How can a small protein cover exposed leucine, proline and alanine side chains while also accommodating the charged and polar groups around them? That is the problem posed by this largely helical site on a DUF1330 domain-containing protein from Gammaproteobacteria.

Target sequence: MDVLNQLYPSDSQMDRLKNSPNSGEIHLLNLFKFREQAEYADGRESTLTGREAYDLYGQPMANILKKYGAEVVFYSEITGLILGQVDDLWDSFVIVKYPSRKALLEMTSSEEFKALSIHREAGLAGQLNIETKAP

Starting minibinder, 90 residues: SEEEEEFAERIEREIREFFEEKGFPTELEEMPLDLKAAYLVLSSFVTGESPIPSENALREIYETFAEADPELGEFMEEQVEEQIEFQRRQ

This is the structural model for those sequences.
């Protein structure tokens, strides 16, 4: 199974979100792969690890999500495989609950998301963002 | 808690008042991008909404504020210390 971690949705992934924005409640499983060293798009020098840089985005965003009716449901570090194999295991994951795809779209268009994204991009090598629905 | 909410409201007011006194924007949309990012990180911590950043991260954030105004850098560092002290007493 080929895996491609990315920072942003493709055009087709974004089109699918925009075409059905009024979904019910969704849970997004985010699987993160961090850079070893932060790499800032503006070229600033930094001594941060990728994880330290990502946290400058992720920690404030956990509370900001509430403005969009969203919340972090669960977060943990990935420490190993009990069963199965993958070529390159992710470092951590978070499950975020949104009331709809529309709420996700509004959050990603926000000034807070845009402003903090410099840290997200500096710290994150890439991720999967997987839409799920609670039973 | 009531104490946490009152402390957060006081800190938010003090930050807004300091920004106004120094002539910095108090509206997020009006802040320069690098200042806005640093502000969102530290305001989240000093109001008790997020965990403390690492020492390395705090140093880089203080430098961002200090590049705009040395007094702003010192002020933000003081707010972080006040939140640390508040949490220690809880």

All structures here are predicted, and the binding outcomes are computed from them, not measured. Every substitution is in the binder, and each mutant is built from and compared with the incumbent, the best design so far.

## Loop position 49

What does Glu49 to Asn do to binding?

Result: It greatly enhances predicted binding. Glu49 touches and hydrogen-bonds to target Asn63, while the shorter, neutral Asn keeps the contact without the bond. The contacts alone do not explain the gain, though removing a negative charge may help. This mutant becomes the incumbent.

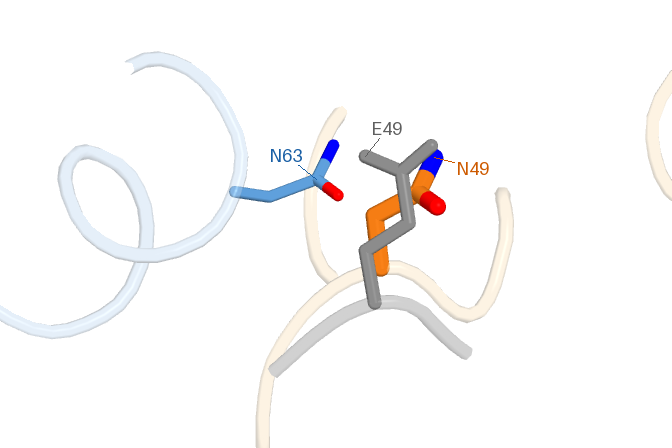
Glu49 to Asn beside target Asn63, with the old side chain gray, the new one orange and target residues blue. In every panel, a dashed line is a polar contact in that particular model; the discussion ignores those that don't recur across predictions.

## Position 60 in helix 3

Does Glu60 to Trp bind better or worse than the incumbent?

Result: Far worse, by prediction. Glu60 hydrogen-bonds to target Ser46 and Thr47, including the Thr47 backbone, and rests against Leu48. Trp instead lies against target Leu56 and His119, and binder Ala57 loses touch with target Leu48 and Leu56. New contacts, including a salt bridge from binder Asp34 to target Arg44, apparently cannot replace the carboxylate's hold on the target loop. Glu60 stays.

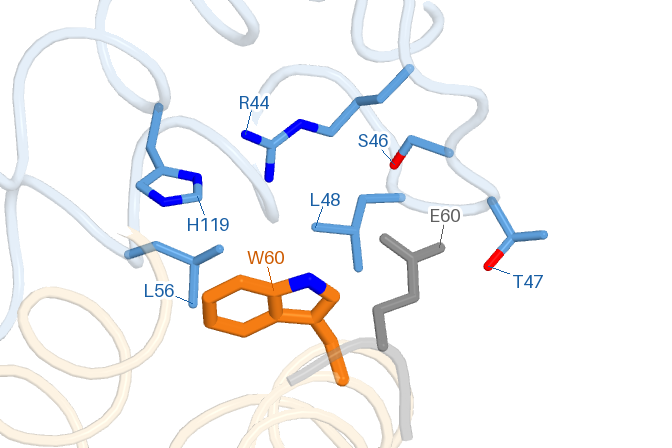
Glu60 to Trp, with target Arg44, Ser46, Thr47, Leu48, Leu56 and His119.

## Aspartate at position 49

Is Asn49 to Asp harmful or helpful?

Result: Very harmful, the model suggests. Asp still touches target Asn63, although binder Ala57 loses contact with target Leu48. Since Asp and Asn are nearly the same size, negative charge is the likely liability, consistent with the Glu result. Asn49 stays.

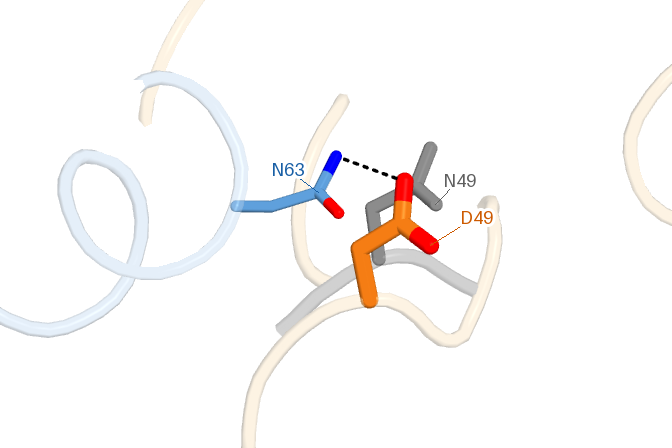
Asn49 to Asp beside target Asn63.

## Positions 50 and 57

Should Ser50 to Thr with Ala57 to Ile count as a gain-of-binding mutant?

Result: No, predicted binding drops sharply. In the incumbent, loop residue Ser50 meets target Gln59, and Ala57 in helix 3 sits against target Leu48 and Leu56. The mutant cannot be placed reliably on the target. Ile may crowd those leucines, but neither substitution is tested alone, and both are dropped.

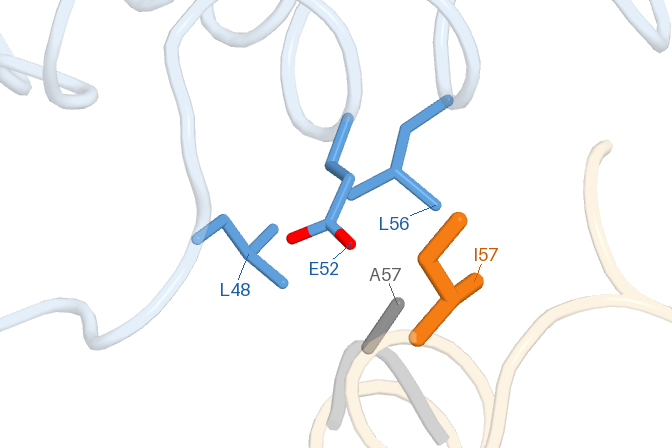
Ala57 to Ile, with target Leu48, Glu52 and Leu56.

## Positions 33 and 41 in helix 2

Does binding rise after Leu33 to Ile and Val41 to Ile?

Result: Yes, it is predicted to rise. Position 33 gives up steady contact with target Ala115, while Ile41 keeps target Leu56 and also reaches Leu116. Its extra carbon plausibly fills hydrophobic space, although the credit cannot be divided between the two substitutions. Both enter the incumbent.

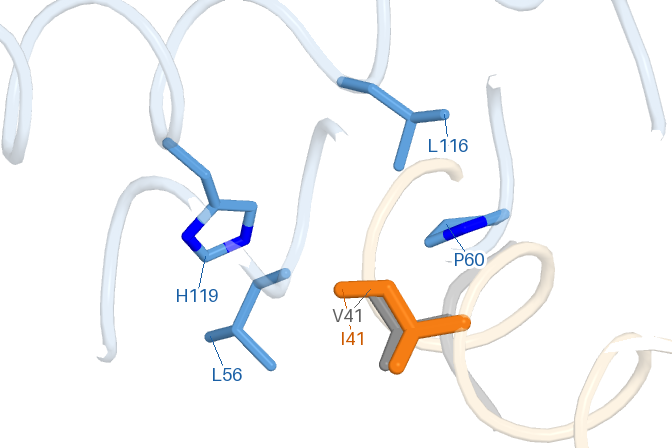
Val41 to Ile, with target Leu56, Pro60, Leu116 and His119.

## Positions 5 and 64

What do Glu5 to Arg and Thr64 to Val do to binding?

Result: They leave computed binding about unchanged. These positions, in helices 1 and 3, have no lasting target contact before or after, which may be why even a charge reversal matters little. Neither is kept.

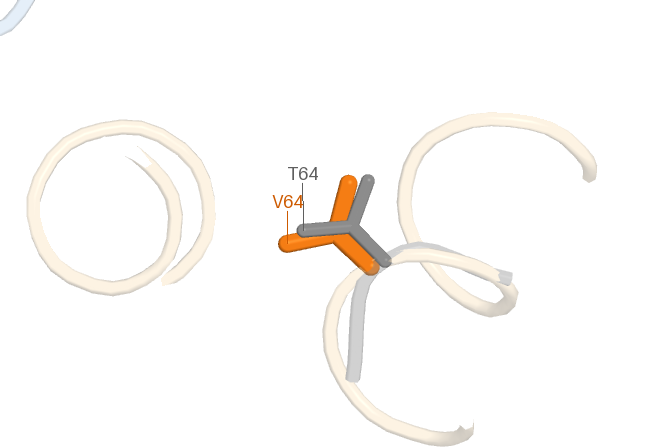
Thr64 to Val, with no target residue near enough to draw.

## Position 40 in helix 2

Does Leu40 to Val leave binding better or worse?

Result: Much worse in the model. Leu40 spans target Glu112 and Leu116, whereas Val reaches only Leu116, and binder Ala57 also parts from target Leu48. Both side chains are hydrophobic, so reach and shape seem to matter here. Leu40 stays.

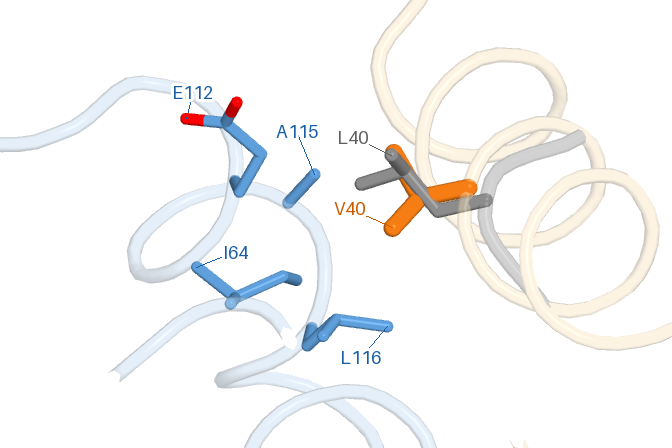
Leu40 to Val, with target Ile64, Glu112, Ala115 and Leu116.

## Position 88 in helix 4

Is Arg88 to Glu harmful or helpful?

Result: Neither, according to the prediction. Neither side chain steadily touches the target, so the reversed charge probably goes unnoticed at the interface. The incumbent stands.

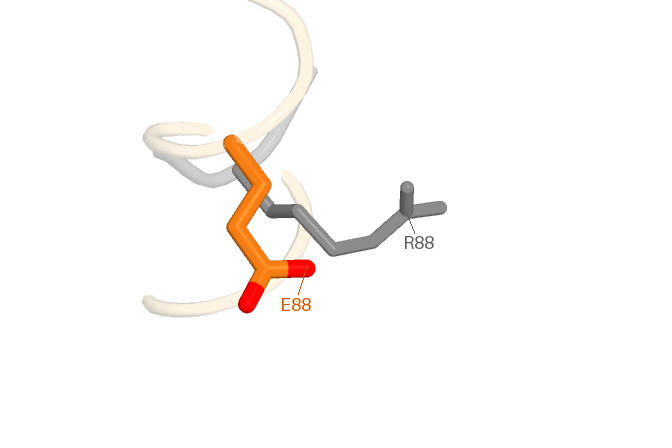
Arg88 to Glu, with no target residue near enough to draw.

## Positions 29, 32, 49 and 83

Do Glu29 to Asp, Pro32 to Asp, Asn49 to Glu and Gln83 to Trp make a gain-of-binding mutant?

Result: No, a large loss is predicted. Loop positions 29 and 32 and helix 4 position 83 lack steady target contacts either way, and Glu49 still touches target Asn63. However, binder Ala57 loses both target leucines and binder Glu60 loses a hydrogen bond to target Thr47, while binder Ala37 gains target Ala115. The restored acid at 49 is a reasonable suspect, though the others may contribute. None is kept.

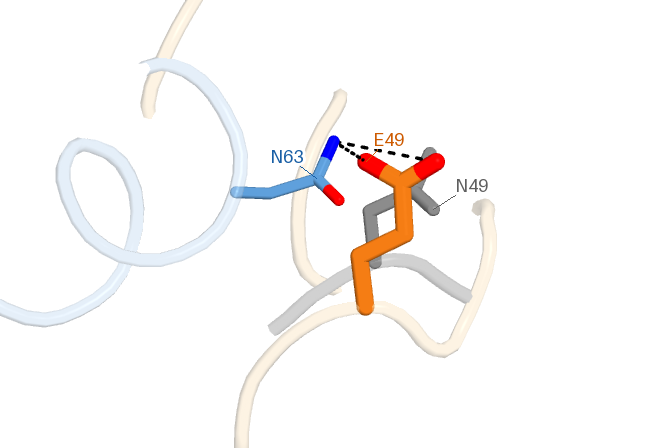
Asn49 to Glu beside target Asn63.

## Positions 37, 41, 49 and 50

Does binding rise after Ala37 to Asp, Ile41 to Val, Asn49 to Ala and Ser50 to Asn?

Result: No, modelled binding falls steeply. No dependable binding arrangement emerges, so the new contacts are unknown. Ala37 in helix 2 grazes target Ala115, Leu116 and His119, where a carboxylate could be costly to bury. The other three substitutions also alter contacting residues, leaving the cause unresolved. All are discarded.

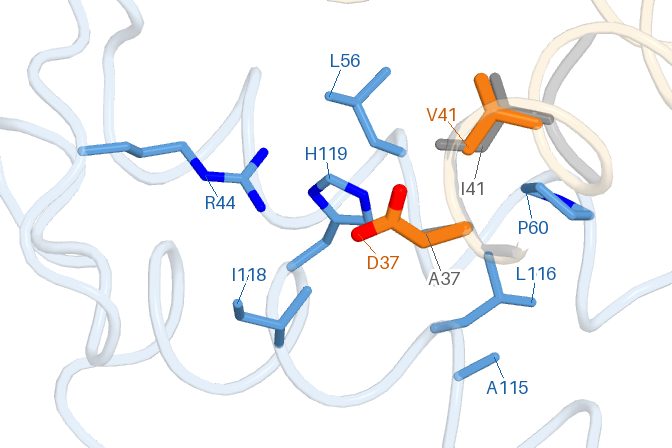
Ile41 to Val and Ala37 to Asp, with target residues including Leu56, Ala115, Leu116 and His119.

## Positions 36, 44, 56 and 68

What do Lys36 to Ala, Ser44 to Gln, Asn56 to Ala and Ala68 to Tyr do to binding?

Result: They enhance predicted binding. In helix 2, Gln44 retains target Pro60, adds target Ile64 and hydrogen-bonds to target Asn63, while Ala36 forfeits a salt bridge to target Glu111. In helix 3, position 56 only brushes the target and position 68 makes no steady contact.

Elsewhere, binder Ile33 gains target Ile118, and binder Ala37 gains target Ala115 and Ile118. Binder Ser50 loses target Gln59, and binder Ser54 loses its hydrogen bond to target Glu52. Closer nonpolar packing along helix 2 may outweigh these losses, but no single substitution can claim the gain. All four join the incumbent.

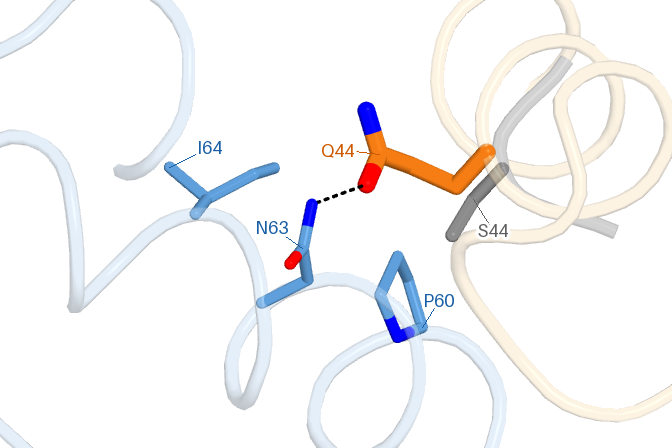
Ser44 to Gln, with target Pro60, Asn63 and Ile64.

## Positions 33, 37, 49 and 60

Is binding better or worse with Ile33 to Ala, Ala37 to Glu, Asn49 to His and Glu60 to Asp?

Result: It is expected to be far worse. The model finds no trustworthy placement for this mutant. Ile33 and Ala37 cover target Ala115 and Ile118 in the incumbent, so trimming one and charging the other could spoil that patch. Asp60 may also fall short of the target loop, and His49 may fit poorly by target Asn63. These effects cannot be separated, and the incumbent stands.

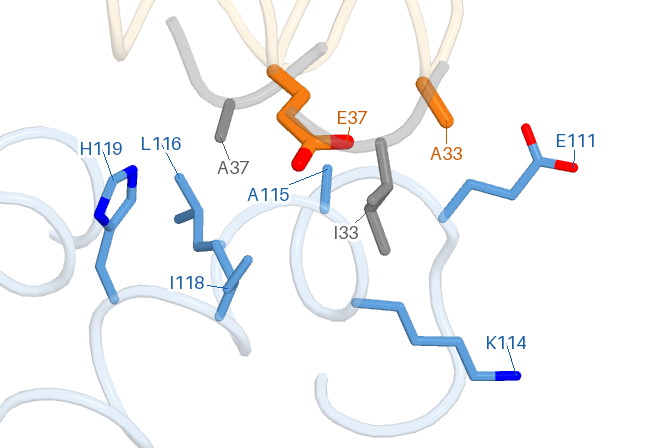
Ala37 to Glu and Ile33 to Ala, with target residues including Ala115, Leu116, Ile118 and His119.

## Position 44 in helix 2

Is Gln44 to Ser harmful or helpful?

Result: Neither, as far as the model can tell. Ser keeps target Pro60 but loses target Ile64 and the hydrogen bond to Asn63, while binder Ser50 regains target Gln59. Gln's extra contacts therefore seem unnecessary for the earlier gain. The incumbent retains Gln44.

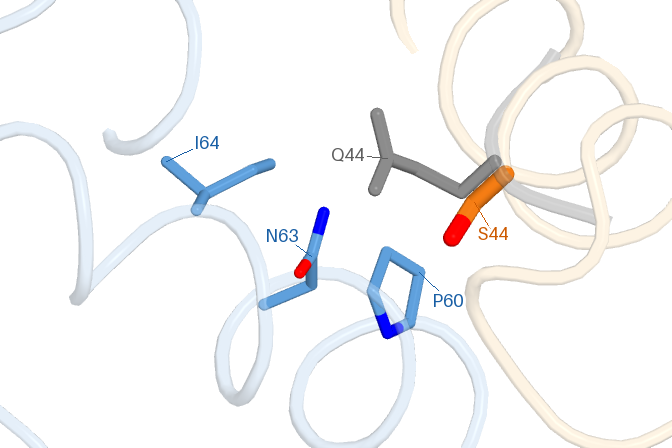
Gln44 to Ser, with target Pro60, Asn63 and Ile64.

## Position 64 in helix 3

Should Thr64 to Val alone count as a gain-of-binding mutant?

Result: No, its predicted effect is neutral. Both side chains merely skim target Arg44, so exchanging a hydroxyl for a methyl apparently matters little. Thr64 stays.

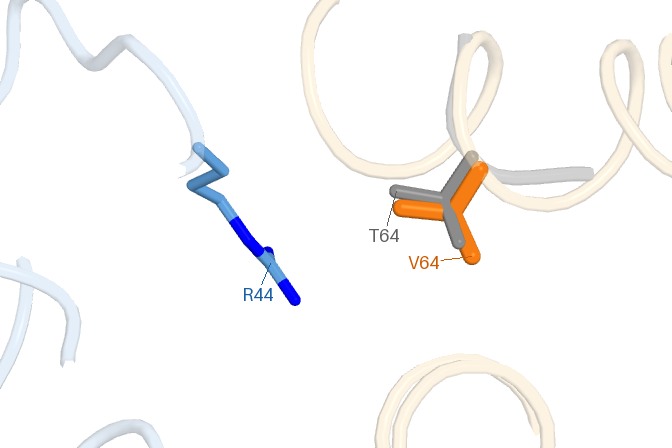
Thr64 to Val near target Arg44.

## Positions 52 and 61

Does binding rise after Ile52 to Leu and Ile61 to Val?

Result: No, computed binding stays about flat. Loop position 52 loses a marginal contact with target Gln59, while position 61 in helix 3 settles more firmly against target Leu56. Binder Ser54 also recovers its hydrogen bond to target Glu52. These added contacts bring no evident benefit, and neither substitution is kept.

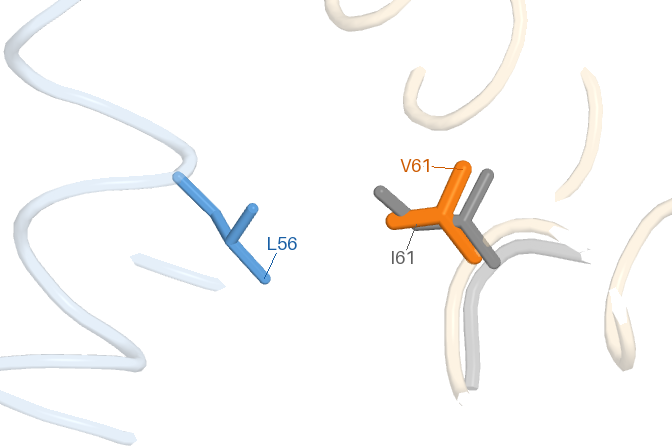
Ile61 to Val beside target Leu56.

## Position 43 in helix 2

What does Ser43 to Thr do to binding?

Result: It leaves predicted binding essentially unchanged. Neither residue holds a target contact, so the added methyl probably has nothing to engage. Ser43 stays.

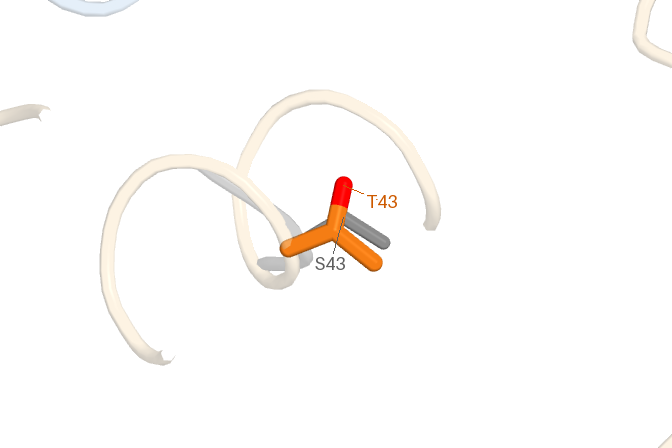
Ser43 to Thr, with no target residue near enough to draw.

## What does this target want from a binder?

The best design combines Leu33 to Ile, Lys36 to Ala, Val41 to Ile, Ser44 to Gln, Glu49 to Asn, Asn56 to Ala and Ala68 to Tyr. Its interface is modelled with confidence, and it is predicted to bind far better than the start.

Final sequence: SEEEEEFAERIEREIREFFEEKGFPTELEEMPIDLAAAYLILSQFVTGNSPIPSEAALREIYETFAEYDPELGEFMEEQVEEQIEFQRRQ

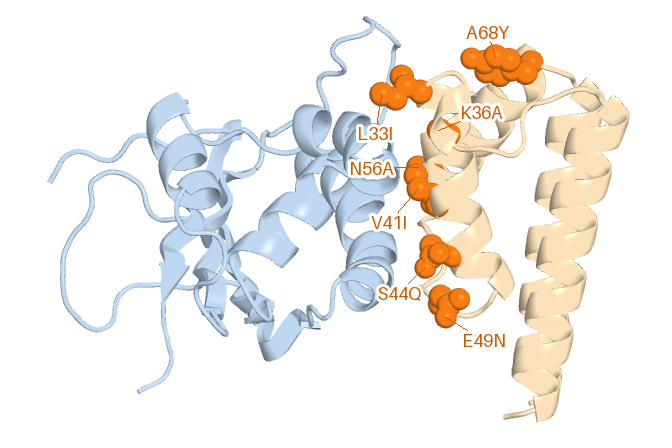
The final complex, with the target pale blue, the binder pale orange and side chains that differ from the start as orange spheres.

The predictions favor a nonpolar face on binder helix 2: Ile33 and Ala37 against target Ala115 and Ile118, Leu40 reaching target Glu112 and Leu116, and Ile41 meeting target Leu56, Leu116 and His119. They also favor binder Glu60 hydrogen-bonding to target Ser46 and Thr47, and a neutral amide at binder position 49 beside target Asn63. Binder position 44 accepts Ser or Gln.

They argue against an acid at binder position 49, Val at 40 and Trp at 60. More tentatively, since the evidence comes from combined substitutions, they favor keeping binder positions 37 and 57 small and uncharged, with Ala57 seated against target Leu48 and Leu56.